Minibinder mutations against the MGS-like domain of carbamoyl phosphate synthase

The target is the MGS-like domain of the carbamoyl phosphate synthase large chain from Neisseria meningitidis serogroup B.

Target sequence: ERLNPTGKIFLSVREEDKERVIKTAKNFQVLGYGICATRGTAQYLTEHGLIVQTINKVPEGRPHIGDALKNGEIALVVNTVSSDPQSVSDSHIIRQSALQQRVPQYTTTAGGEAMSEGAKSRDHLGVYSVQELHGRLKNRN

Starting binder: DITIESLKNYVNELVDNGASPEDIEEGIILIDIYLAYLVEDGQEELGMTDDEILDAFDEVDAFEEEVLAQQ

All structures here are predicted, and the binding outcomes are computed from them rather than measured.

1. The first candidate puts E26Q into helix 2 of the starting binder, where Glu26 forms salt bridges with the target's Arg136 and Arg140. Computed binding stays about the same. Neutral Gln26 keeps no lasting contact with the target, which suggests that those bridges add little net benefit. The starting sequence remains the working design.

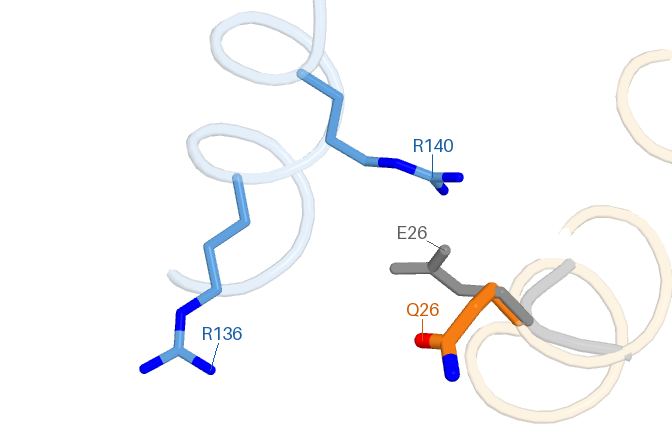
E26Q, with the old side chain in gray, the new one in orange, and target residues Arg136 and Arg140 in blue. Each close-up shows one of several predicted models, with close polar atoms joined by dashes; some don't hold up in repeat predictions, and the text doesn't count them.

2. E64I replaces a helix 3 glutamate that hydrogen-bonds to the target's Thr107. The mutation is predicted to strengthen binding and joins the working design. Ile64 only grazes Thr107 and Thr108, so the contacts hardly explain the gain. One possibility is that holding a charged group here costs more in lost hydration than its hydrogen bond repays.

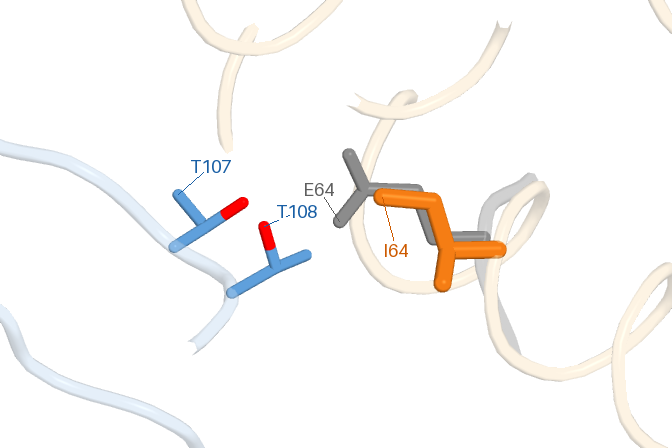
E64I beside target residues Thr107 and Thr108.

3. E40V changes a helix 2 glutamate that, in the working design, rests against the target's Val127. Computed binding goes up, and the mutation is carried forward with E64I. Val40 lies against the target's Pro104. A compact nonpolar side chain probably suits this patch of proline and valine better than a carboxylate does.

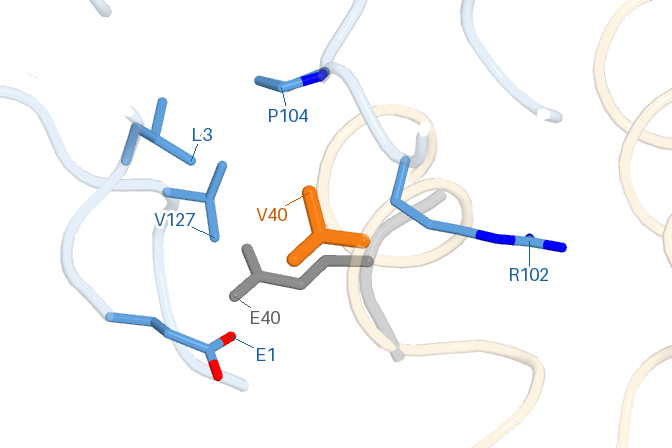
E40V with target residues Glu1, Leu3, Arg102, Pro104 and Val127.

4. A36S adds a hydroxyl to the helix 2 alanine that touches the target's Tyr106. The model sees little difference in binding, so alanine stays. Ser36 keeps that contact, reaches the target's Pro104 and hydrogen-bonds to the backbone of Gln105. The new bond may only just compensate for taking the hydroxyl out of water.

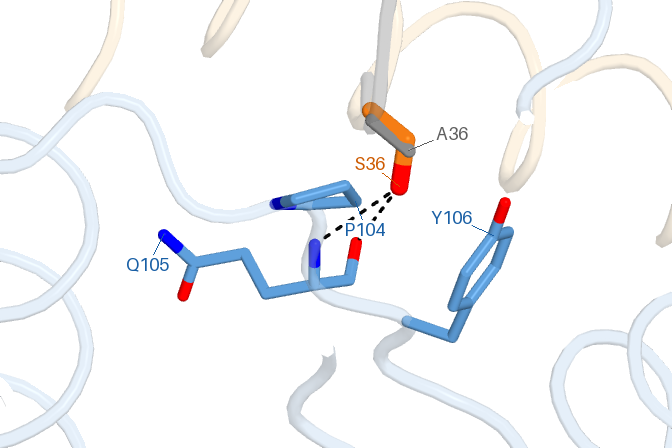
A36S next to Pro104, Gln105 and Tyr106 of the target.

5. In helix 1, Y10L swaps out a tyrosine that leans on the target's Leu137. Predicted binding holds level, and the mutation is left behind. Leu10 touches Leu137 and Lys138, while the binder's Ile2 and Leu7 both lose contact with Leu137. Either side chain seems able to cover this spot, with some rearrangement around it.

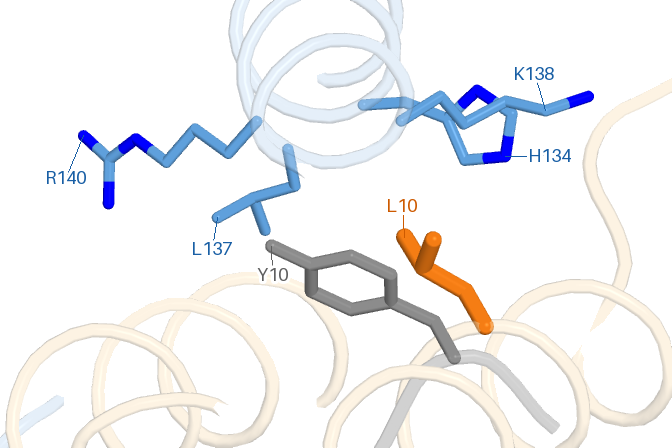
Y10L with target residues His134, Leu137, Lys138 and Arg140.

6. D41K reverses the charge of a helix 2 aspartate that sits near the target's similarly negative Glu1. By the model, this candidate is about as likely to bind as the working design, which keeps Asp41. Lys41 does form a salt bridge with Glu1, but a pairing with the presumably mobile end of a chain may be worth little.

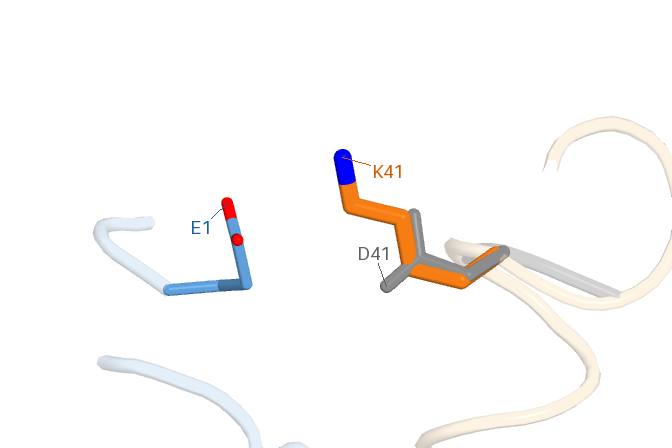
D41K near the target's Glu1.

7. D41N neutralizes the same aspartate near the target's Glu1. Computed binding is again essentially unchanged, and Asp41 stays. Asn41 has no steady partner on the target. Since negative, positive and neutral residues fare alike, charge at this position appears unimportant.

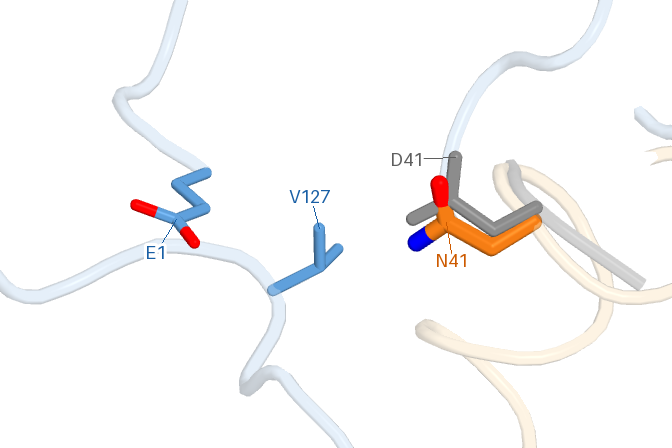
D41N with target residues Glu1 and Val127.

8. E22P puts proline in place of a helix 2 glutamate that has no regular contact with the target. Predicted binding does not appreciably move, and the working design is unchanged. Pro22 also stays clear of the target. Proline often disrupts helices, but it is probably tolerated here because the position lies near the start of one.

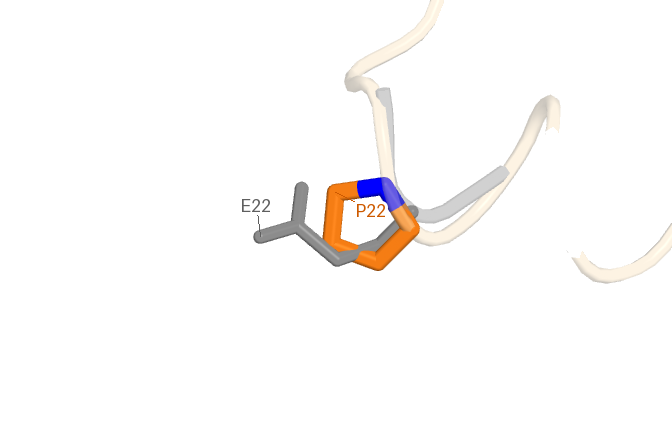
E22P, with no target residue near enough to be shown.

9. I2N alters the binder's N-terminal loop, where Ile2 nestles against the target's Leu133, His134 and Leu137. Modelled binding comes out much the same, so Ile2 is retained. The polar Asn2 holds none of those contacts, which implies that this loop contributes less than its packing would suggest.

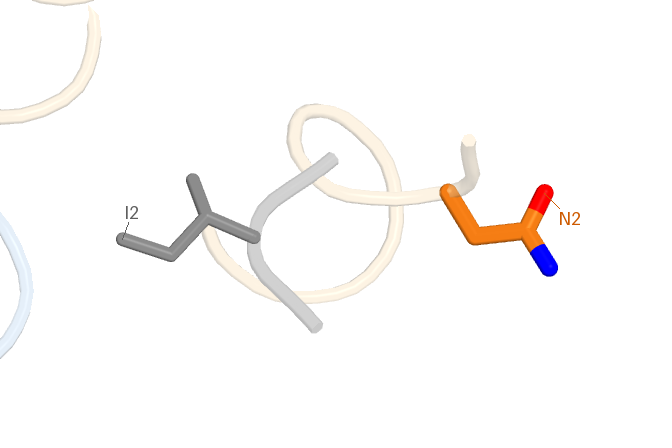
I2N, with the old binder overlaid on the new pose and no target residue close enough to draw.

10. D32S shortens a helix 2 aspartate that hydrogen-bonds to both the backbone and side chains of the target's Thr107 and Thr108, and also touches Tyr106 and Gly111. Computed binding goes down sharply, and the candidate is dropped. Ser32 is left with only Tyr106, through packing and a hydrogen bond from its own backbone. Serine likely lacks the reach and charge to engage the threonine loop as a carboxylate can.

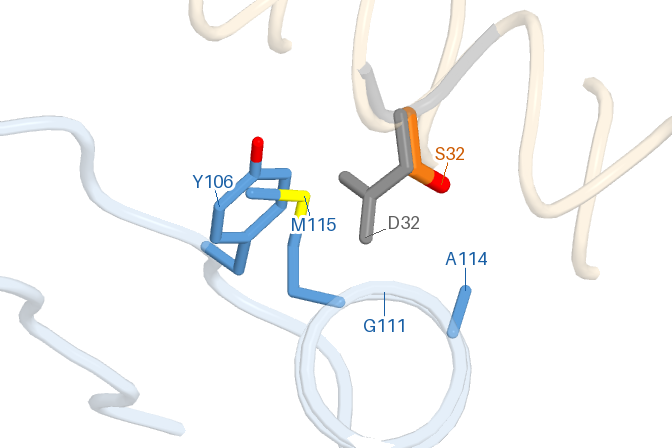
D32S, with the old binder overlaid on the new pose, near target residues Tyr106, Gly111, Ala114 and Met115.

11. F57W enlarges the helix 3 ring that lies against the target's Arg95, Gln105 and Thr107. The predicted effect on binding is negligible, and Phe57 stays. Trp57 touches the same residues, so the larger ring apparently finds nothing useful beyond what phenylalanine already covers.

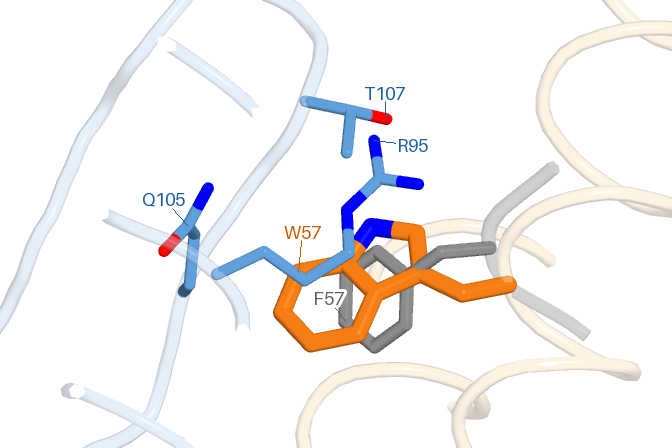
F57W against Arg95, Gln105 and Thr107 of the target.

12. I33H replaces a helix 2 isoleucine whose only partner is the target's Tyr128. This candidate is more likely to bind, by the model, and becomes the working design, keeping E64I and E40V. His33 still touches Tyr128, adds packing with the target's Tyr106, Ala114 and Leu133, and hydrogen-bonds to Tyr106. Its flat, polar ring plausibly fills the site better while offering a hydrogen bond that isoleucine's side chain cannot make.

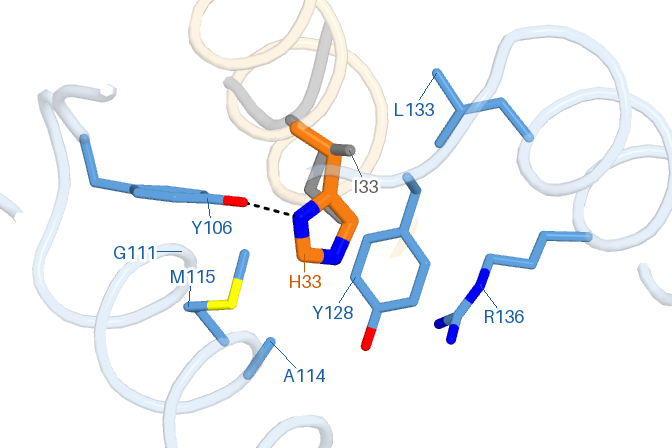
I33H among target residues including Tyr106, Ala114, Tyr128 and Leu133.

13. L30E introduces a charge in helix 2, where Leu30 contacts the target's Arg136 and Leu137. Computed binding stays level, and leucine is kept. Glu30 preserves both contacts and adds a salt bridge to Arg136. The attraction may be offset by the cost of placing a charge beside Leu137.

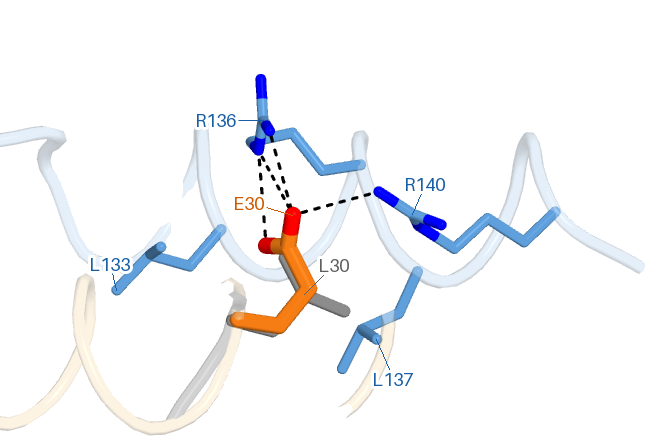
L30E with target residues Leu133, Arg136, Leu137 and Arg140.

14. D32E lengthens the aspartate that hydrogen-bonds to the target's Thr107 and Thr108. Binding is predicted to be about equal, so Asp32 remains. Glu32 loses touch with the target's Gly111 but keeps the backbone and side-chain hydrogen bonds to both threonines. Set beside D32S, this suggests that the carboxylate is what matters, with some latitude in side-chain length.

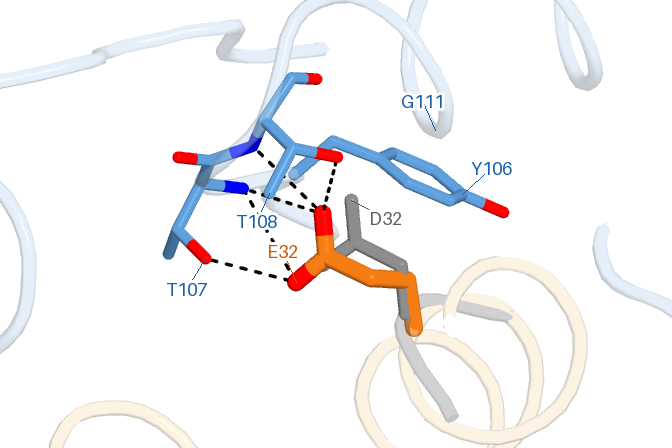
D32E beside target residues Tyr106, Thr107, Thr108 and Gly111.

15. A36T puts a branched side chain in place of the alanine facing the target's Tyr106. It is predicted to weaken binding and is not kept. Like serine, Thr36 touches the target's Pro104 and Tyr106 and bonds to the Gln105 backbone, but it also reaches Val127. Meanwhile, binder His33 loses target Ala114, and binder Val39 loses target Val103 and Pro104. Since serine is tolerated, the extra methyl group probably crowds the site and disturbs neighboring packing.

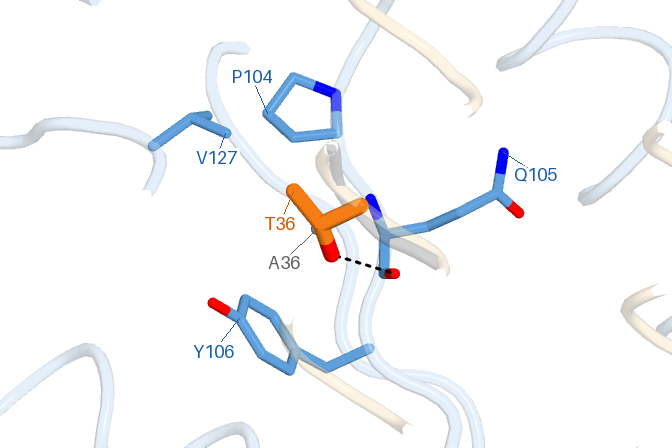
A36T with Pro104, Gln105, Tyr106 and Val127 of the target.

16. D58E extends a helix 3 aspartate that forms a salt bridge with the target's Arg95. Computed binding barely shifts, and the working design keeps Asp58. Glu58 makes the same bridge, presumably because the flexible arginine can meet an acid of either length.

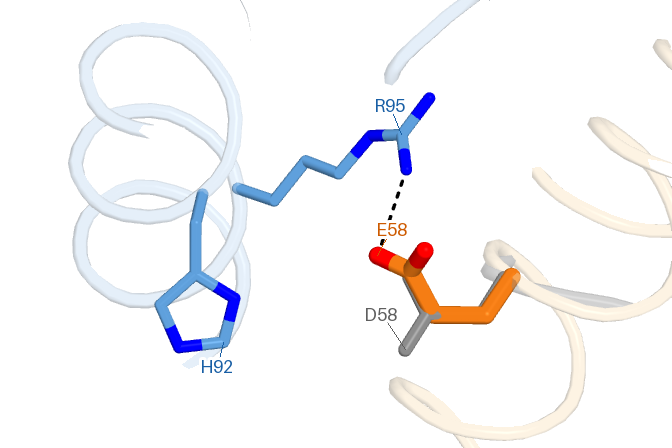
D58E near target residues His92 and Arg95.

17. F57Y adds a hydroxyl to the phenylalanine resting on the target's Arg95, Gln105 and Thr107. The model finds this candidate about equally likely to bind, so it is set aside. Tyr57 keeps those contacts and hydrogen-bonds to the Gln105 backbone. With phenylalanine, tryptophan and tyrosine performing alike, the packing they share seems sufficient.

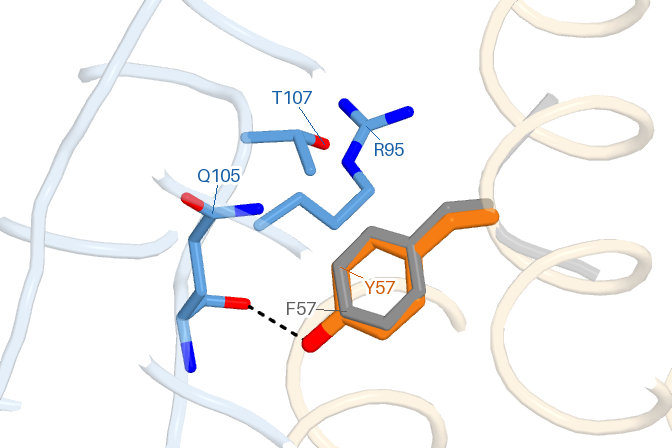
F57Y alongside target residues Arg95, Gln105 and Thr107.

18. L54D places an acid in helix 3, where Leu54 lies across the target's Arg95, Gln96 and Leu99. Predicted binding is roughly unchanged, and Leu54 stays. Asp54 gives up that packing for a salt bridge with Arg95, in what looks like an even trade.

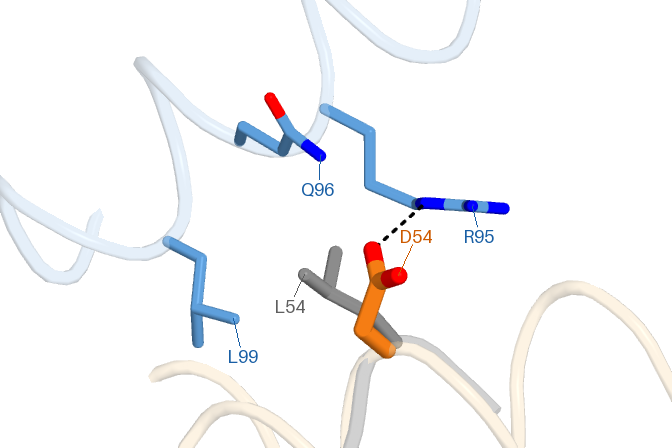
L54D with target residues Arg95, Gln96 and Leu99.

The best design overall is candidate 12, which carries I33H, E40V and E64I. Its computed binding is far better than that of the starting binder, and its interface is predicted with confidence.

Final sequence: DITIESLKNYVNELVDNGASPEDIEEGIILIDHYLAYLVVDGQEELGMTDDEILDAFDEVDAFIEEVLAQQ

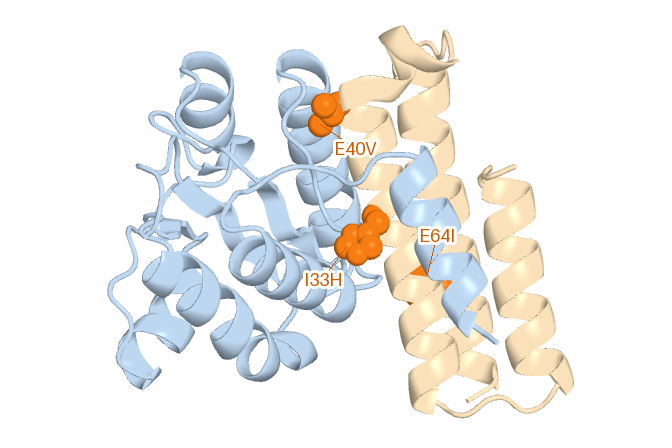
The final complex, with the target in pale blue, the binder in pale orange and the side chains changed by I33H, E40V and E64I as orange spheres.

For this target, the predictions most clearly favor a carboxylate at binder position 32, either aspartate or glutamate, hydrogen-bonded to the target's Thr107 and Thr108. Along the same helix, they prefer histidine to isoleucine at 33, where it meets the target's Tyr106 and Tyr128. They also favor a small residue, alanine or serine, at 36, and valine over glutamate at 40, beside the target's Pro104 and Val127. On helix 3, isoleucine is preferred to glutamate at 64, although it makes little contact.

Around the target's Arg95 there is more freedom: the model accepts phenylalanine, tyrosine or tryptophan at binder position 57, either acid at 58, and leucine or aspartate at 54. Extra salt bridges from positions 30 and 41 bring no predicted gain. The changes to avoid, by these predictions, are trading the acid at 32 for serine, crowding 36 with threonine, and returning glutamate to 40 or 64.